# A nanobody against a Paenibacillus HPt domain

A tryptophan on one of the target's helices is the landmark of this site, its broad ring offering a surface for a binder's side chains to rest against. The target is an HPt domain-containing protein from Paenibacillus, possibly just one domain of it, and the binder is a 118-residue nanobody. Every structure and outcome here comes from computation, and none from an experiment.

Target sequence: MAHSDDEYNEKLKRIIRQAQTLFLQDAASRMSEVEAGLRQWTEHELSFDETVDLIHRHVHALKGVALTIQYDDIDLVCKQILERVHTVEEDRSTGEGYDDAAEHHEMSEFASELGLLKQLLGQYG

Starting nanobody: QVKLEESGGGLVQAGGSLRLSCAASGRTKYVFAMGWFRQTPGKERELVAAIELGNGNTHYADSVKGRFTISRDNAKSTVYLQMNSLKPEDTAVYYCAAGVMIDSLDYWGPGTQVTVSS

In silico complex, binder last:
Amino acid sequence: MAHSDDEYNEKLKRIIRQAQTLFLQDAASRMSEVEAGLRQWTEHELSFDETVDLIHRHVHALKGVALTIQYDDIDLVCKQILERVHTVEEDRSTGEGYDDAAEHHEMSEFASELGLLKQLLGQYG
Amino acid sequence: QVKLEESGGGLVQAGGSLRLSCAASGRTKYVFAMGWFRQTPGKERELVAAIELGNGNTHYADSVKGRFTISRDNAKSTVYLQMNSLKPEDTAVYYCAAGVMIDSLDYWGPGTQVTVSS
Repeated sequence: MAHSDDEYNEKLKRIIRQAQTLFLQDAASRMSEVEAGLRQWTEHELSFDETVDLIHRHVHALKGVALTIQYDDIDLVCKQILERVHTVEEDRSTGEGYDDAAEHHEMSEFASELGLLKQLLGQYG
Repeated sequence: QVKLEESGGGLVQAGGSLRLSCAASGRTKYVFAMGWFRQTPGKERELVAAIELGNGNTHYADSVKGRFTISRDNAKSTVYLQMNSLKPEDTAVYYCAAGVMIDSLDYWGPGTQVTVSS
């Protein structure tokens, strides 16, 4: 019946909004950990590879949910970051290391992309 | 580890202009973003403008869009804030800040006073 369809649609909207709230709380925690990792890298407490692995883990987790809760802009930025991660990981697996200048360049690009991600997350919550 | 020195503050009539400068020294290799915050007595510091040093992307508070412009000179490790059409509400201590991300700036300057008279 039309009444049942309207009730179902409103219930779905509430479920999505609840999922969005939980996602934003989790995203804030993950971004805090990524920011701490970047600082540790600048202090030589975390290697370049360890920092990229940290970025990979947290951004992958965010991407895995973002599209299903209708945060398409978050999904796109996460995809961009993960493409950079995969390029770095591919270069590492082929035996092509990064010198200090290349590591610096890639990390500055990660920081820019992560800053955009954090800004977009802040617009929702 | 990173030292920030502001200059260019002062007293100006409403409608006037000022240009602030912030020079970074020390271990600036890992400074990827710089920005300006301002604070009036009894209030928390608020973002005015920020710039990503690698790509030049800028961010502005709504209250200053169209009037203030942030720019960079990476060769001098310096950022500038051009403040036009100044209002009495812009009166504050302006702080330069620097760090790895726009929303995560760890190093701060001592601040420079900007006073806009009616």

Numbering runs sequentially along each chain rather than following an antibody scheme. The tryptophan is target W41, which the nanobody's CDR1 loop meets together with target H104. CDR2 forms hydrogen bonds to target S112, while CDR3 covers target L38 and A111 and the charged E35, R39 and K118. Each mutant is built on the running best and compared with it, and all substitutions are in the nanobody.

## The CDR2 edge and the middle of CDR3

The first mutant is H59→L, in CDR2, where the histidine only grazes target Q119. It is predicted to bind better and becomes the running best. The leucine makes similarly faint contact with Q119, so the contacts do not explain the gain.

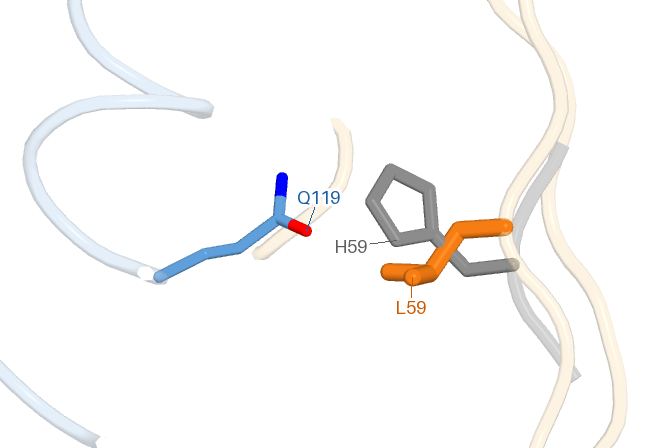
H59→L beside target Q119, with the old side chain in gray, the new one in orange and target residues in blue. Here and below, any dashes link polar atoms that lie close in one sampled model; the text counts only contacts that most of the models share.

M101→A changes a CDR3 methionine that lies across target E35, L38, A111 and L114. Computed binding drops sharply, and the methionine stays. The mutant cannot be placed reliably on the target. Alanine's lone methyl group is probably too small to cover this largely nonpolar patch.

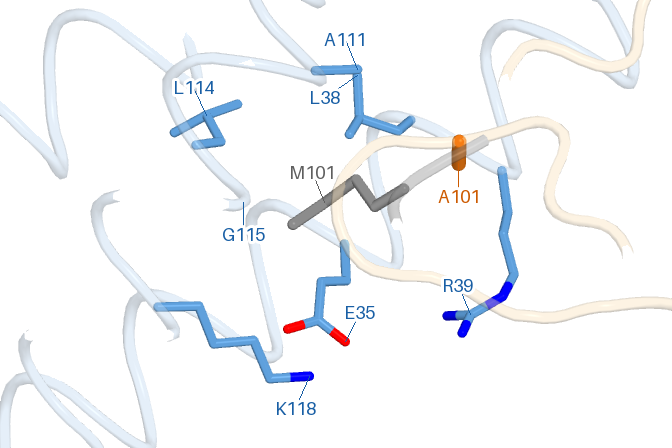
M101→A, laid onto the earlier design's pose, near target E35, L38, A111 and L114.

Next door, I102→N replaces an isoleucine with no consistent target contact. This mutant is a far poorer predicted binder and is set aside. Its position on the target is also uncertain. No lost contact accounts for this, though the isoleucine may help hold CDR3 in shape.

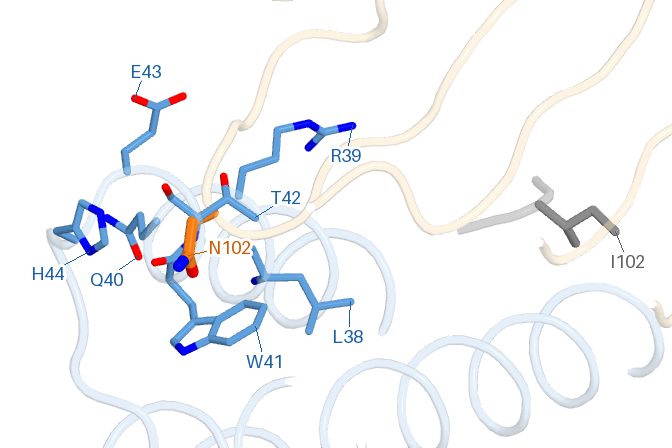
I102→N, laid onto the earlier design's pose, with target residues L38 through H44.

## Around the tryptophan

F32→G + N57→K alters two loops. In CDR1, F32 rests against target W41, H104, M107 and S108; in CDR2, N57 just brushes target S112. The pair is predicted to be very harmful and is not kept. No dependable complex emerges. Removing a ring with such broad contact is the likelier cause, but the added lysine cannot be ruled out.

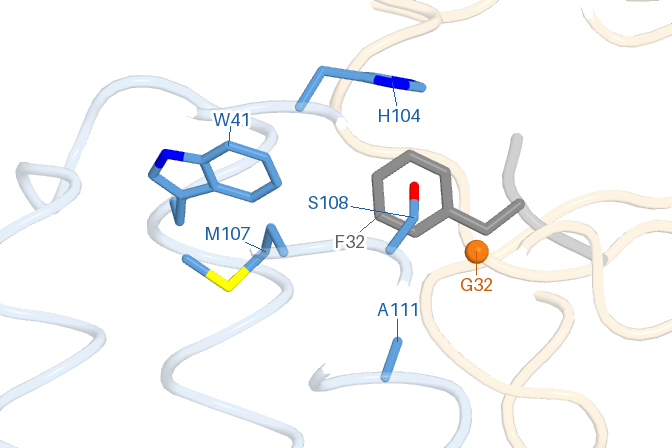
F32→G amid target W41, H104, M107, S108 and A111.

Y30→M exchanges the other CDR1 aromatic at this site, which touches target W41, T42, H44 and H104. The mutant is predicted to bind much worse, so the tyrosine remains. Methionine reaches W41 and T42 but neither histidine, and the nanobody's K29 also stops resting against target H104. A flat, rigid ring seems to span this surface better than a flexible chain.

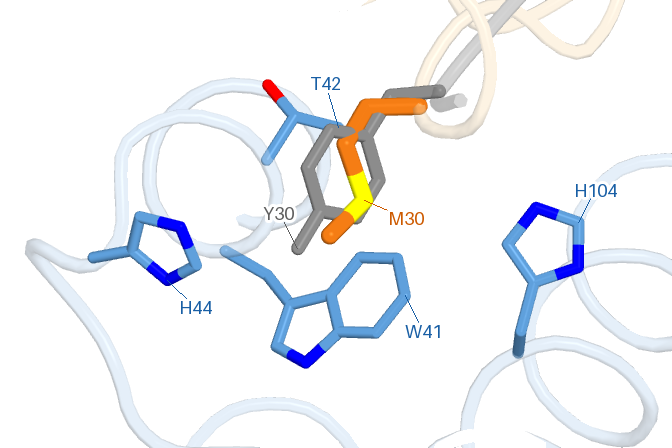
Y30→M with target W41, T42, H44 and H104.

## CDR3 and the nonpolar patch

In M101→Y + S104→N, the methionine is the one covering target E35, L38, A111 and L114, and the CDR3 serine hydrogen-bonds to E35. Computed binding goes down, and neither substitution is retained. The tyrosine hydrogen-bonds to E35 and trades L114 for target G115 and K118, while the asparagine touches E35 without the serine's bond. The nanobody's Y30 also gains a hydrogen bond to target H44. New bonds evidently do not guarantee improvement; either the bulky ring or the loss of serine could be responsible.

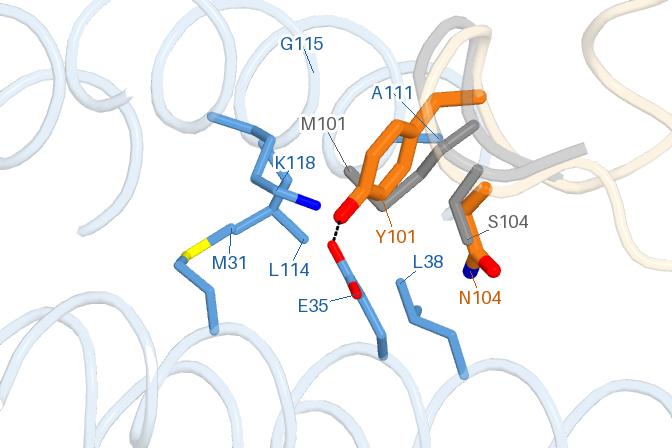
M101→Y + S104→N near target E35, L38, A111, G115 and K118.

K29→R + M101→I changes the same methionine along with a CDR1 lysine that leans on target H104 and hydrogen-bonds to it through the backbone. The result is a better predicted binder, and both substitutions carry forward. Arginine keeps the lysine's contacts, while isoleucine touches a smaller area, target L38 and A111. A compact, branched side chain may sit well there, but the credit cannot be divided between the two changes.

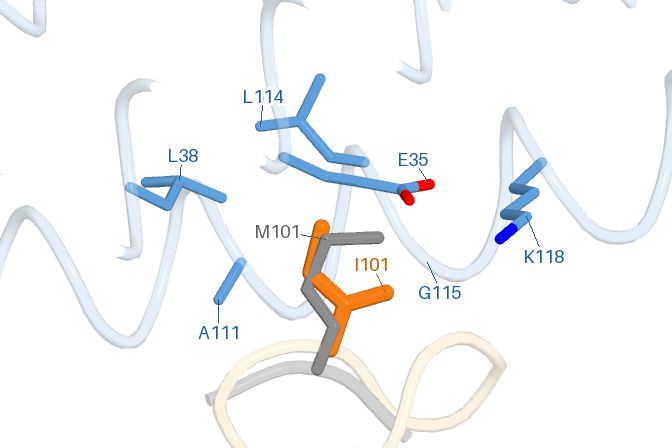
M101→I with target E35, L38, A111 and L114.

V100→L lengthens a CDR3 side chain that touches only target L38. It is predicted to be helpful and joins the running best. Leucine keeps L38 and extends to target R39 and T42, although the nanobody's R27 and Y30 lose their contacts with target H44. The extra carbon probably lets it bury more of the helix surface.

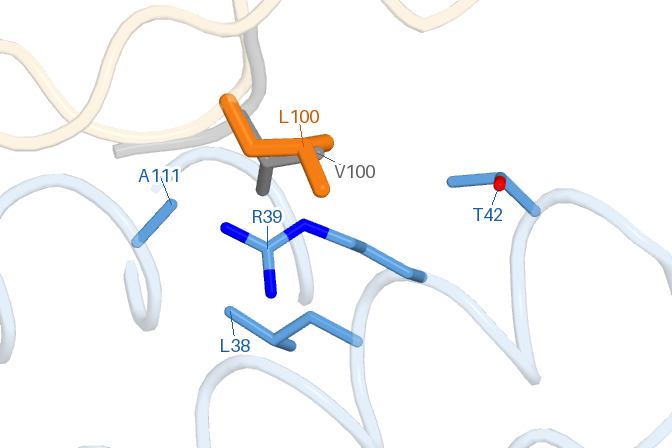
V100→L beside target L38, R39 and T42.

## Along the tryptophan's helix

Y30→R + L100→V replaces the tyrosine against target W41, T42 and H104, and shortens the leucine against target L38, R39 and T42. Computed binding falls steeply, so both are discarded. Arginine hydrogen-bonds to the W41 backbone and touches W41, T42 and H44, but misses H104. Valine retreats to L38 alone. Nearby, the nanobody's I101 shifts from target A111 to L114, and its S104 settles against target E35. Both substitutions plausibly contribute, since earlier single changes favored tyrosine at 30 and leucine at 100.

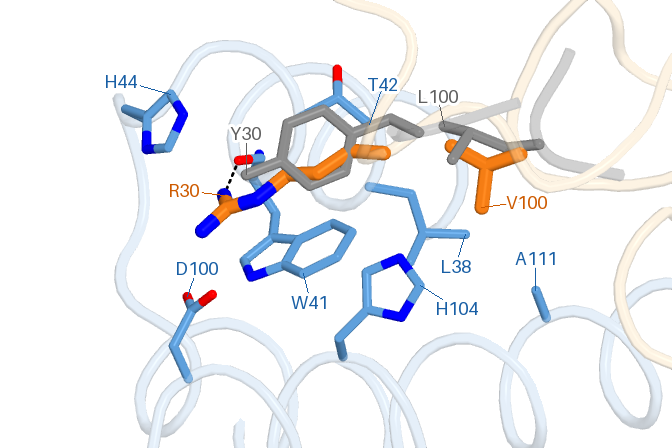
Y30→R + L100→V with target L38, W41, T42, H44 and H104.

L100→E + D106→S changes that leucine again, together with a CDR3 aspartate that forms a salt bridge with target R39. The mutant is predicted to bind far worse and is dropped. Its arrangement on the target is too uncertain to read contacts from. A charge beside nonpolar L38 would be costly to bury, and the aspartate's salt bridge is gone too, so either change may matter.

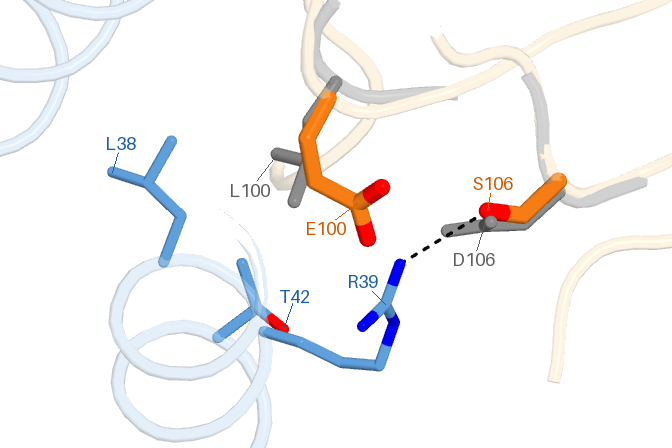
L100→E + D106→S near target L38, R39 and T42.

With I101→F + S104→G, the isoleucine starts against target L38 and A111, and the serine is hydrogen-bonded to target E35 and R39. This is a poorer predicted binder, leaving the running best unchanged. Phenylalanine keeps L38 and A111 and adds E35, whereas glycine loses the hydrogen bonds and only skims R39. Both mutants with a ring at 101 also lack the serine, so the ring's own effect is unresolved.

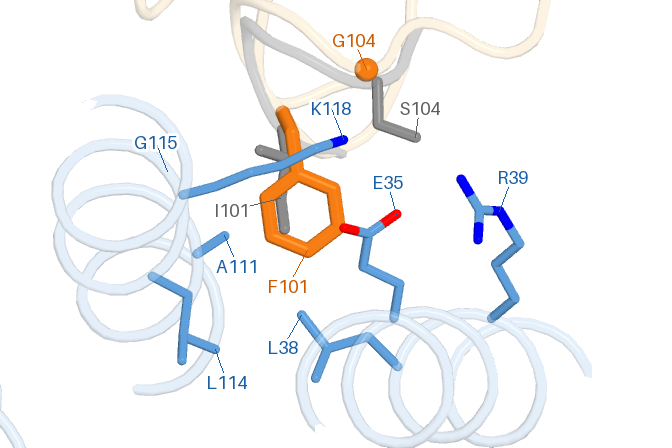
I101→F + S104→G with target E35, L38, R39 and A111.

## The rim of the site

L59→H restores the original CDR2 histidine in place of a leucine that lightly touches target Q119. The reversal is predicted to be harmless, with no clear gain either, and leucine stays. The histidine has no lasting target contact. Leucine's earlier advantage does not reappear, so it may depend on the rest of the design.

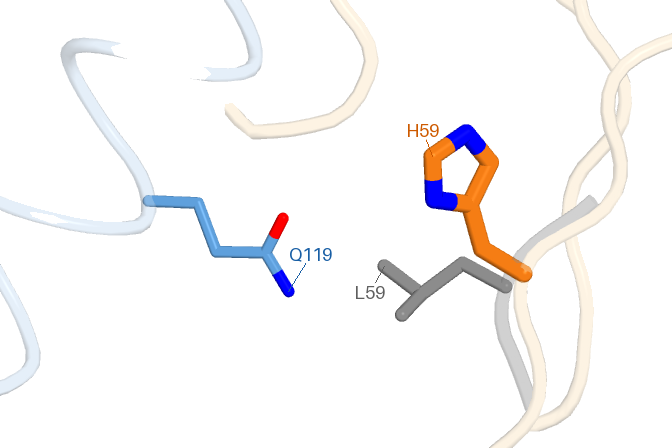
L59→H beside target Q119.

D103→V + D106→Y replaces two CDR3 aspartates, the first lying against target K118 and the second salt-bridged to target R39. Computed binding goes up, and this becomes the running best. Valine touches both K118 and target Q119, tyrosine lies against R39, and the nanobody's I101 gains target E35. Lysine and arginine have hydrocarbon stems, and covering these may make up for the lost charge pairing. Neither substitution is tested alone.

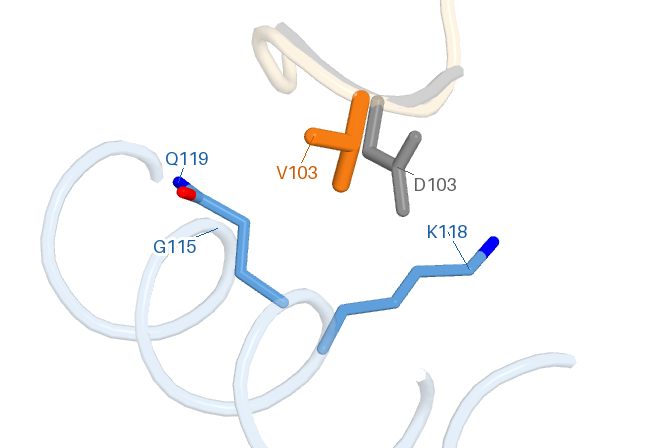
D103→V with target G115, K118 and Q119.

L59→N changes the CDR2 leucine, which now sits firmly against target Q119. The substitution is predicted to be strongly harmful and is not adopted. Asparagine makes only glancing contact with Q119, while the nanobody's V103 loses Q119 and its L100 loses target R39. Leucine may now help seat this edge, although histidine's earlier tolerance argues against a simple ban on polar residues.

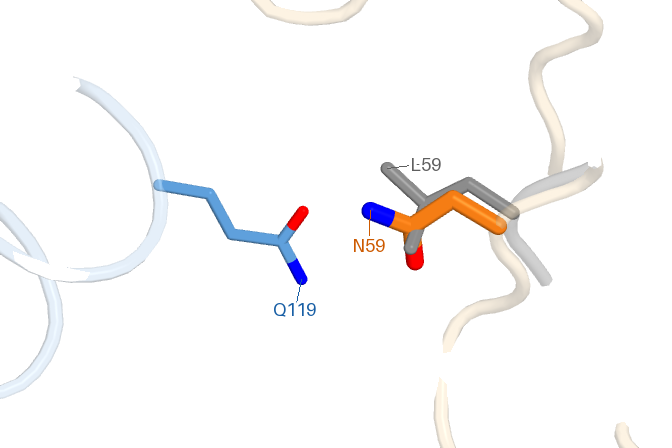
L59→N beside target Q119.

## The helix under CDR2 and CDR3

E52→Q + Y106→Q alters a CDR2 glutamate that touches and hydrogen-bonds to target S112, and the CDR3 tyrosine against target R39. The mutant is a much poorer predicted binder, so both residues stay as they were. Q52 still touches S112 but loses the bond, and Q106 scarcely reaches R39. The nanobody's I101 also leaves target A111, while its I102 meets target G115. The weaker hydrogen-bond acceptor at 52, the missing ring at 106, or both could explain the loss.

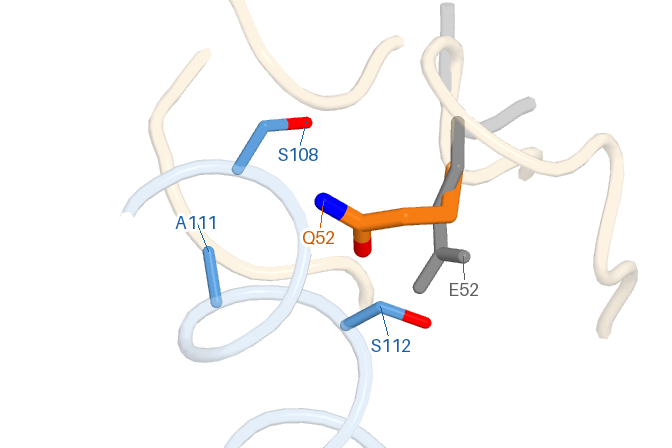
E52→Q near target S108, A111 and S112.

I101→L moves the branch point of the side chain covering target E35, L38 and A111. Computed binding is essentially unchanged, and isoleucine is retained. Leucine keeps E35 and A111 but exchanges L38 for target L114 and G115. The patch appears to accept medium-sized aliphatic side chains in more than one arrangement.

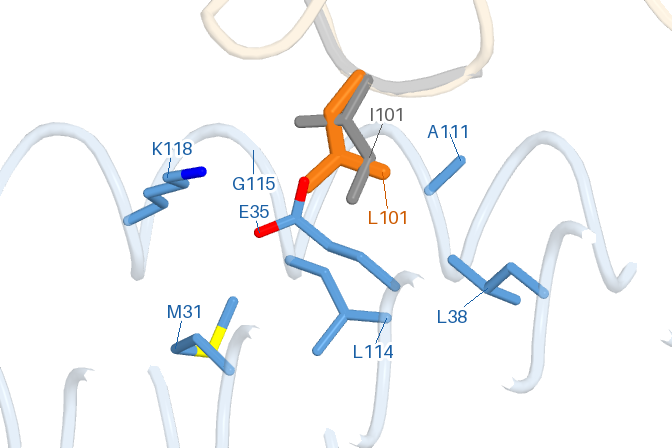
I101→L with target E35, L38, A111, L114 and G115.

## What the target wants from a binder

The best design overall carries K29→R + H59→L + V100→L + M101→I + D103→V + D106→Y. It is predicted to bind far better than the starting nanobody, with a confidently modelled interface.

Final nanobody: QVKLEESGGGLVQAGGSLRLSCAASGRTRYVFAMGWFRQTPGKERELVAAIELGNGNTLYADSVKGRFTISRDNAKSTVYLQMNSLKPEDTAVYYCAAGLIIVSLYYWGPGTQVTVSS

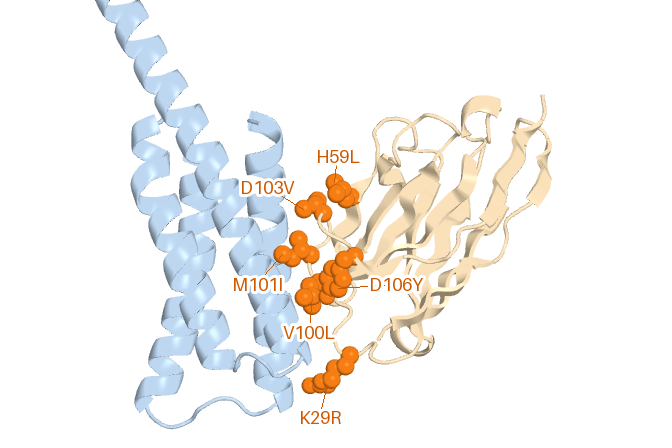
The final complex, with the target in pale blue, the nanobody in pale orange and side chains that differ from the start as orange spheres.

The predictions favor aromatic rings against target W41 and H104, supplied by the nanobody's Y30 and F32, though the case for F32 rests on a paired change. Around target L38 and A111 they favor medium-sized aliphatic side chains: leucine at nanobody position 100, and isoleucine or leucine at 101. At the rim, they favor the nanobody's V103 and Y106 as a pair over aspartates against target K118 and R39, with L59 beside target Q119.

Polar contacts surround these surfaces in the final model. The nanobody's E52 and N55 hydrogen-bond to target S112, and its S104 to target E35 and K118. Its R27 and R29 form salt bridges with target E43 and D100, respectively. None of these is tested in isolation, but the mutants that replace E52 or S104 are all poorer predicted binders.

In the nanobody, the predictions argue against removing the CDR1 rings, shrinking 101 to alanine and, less certainly, placing a charge at 100. They also disfavor asparagine at 59 and at 102, where isoleucine appears to matter even without steady target contact.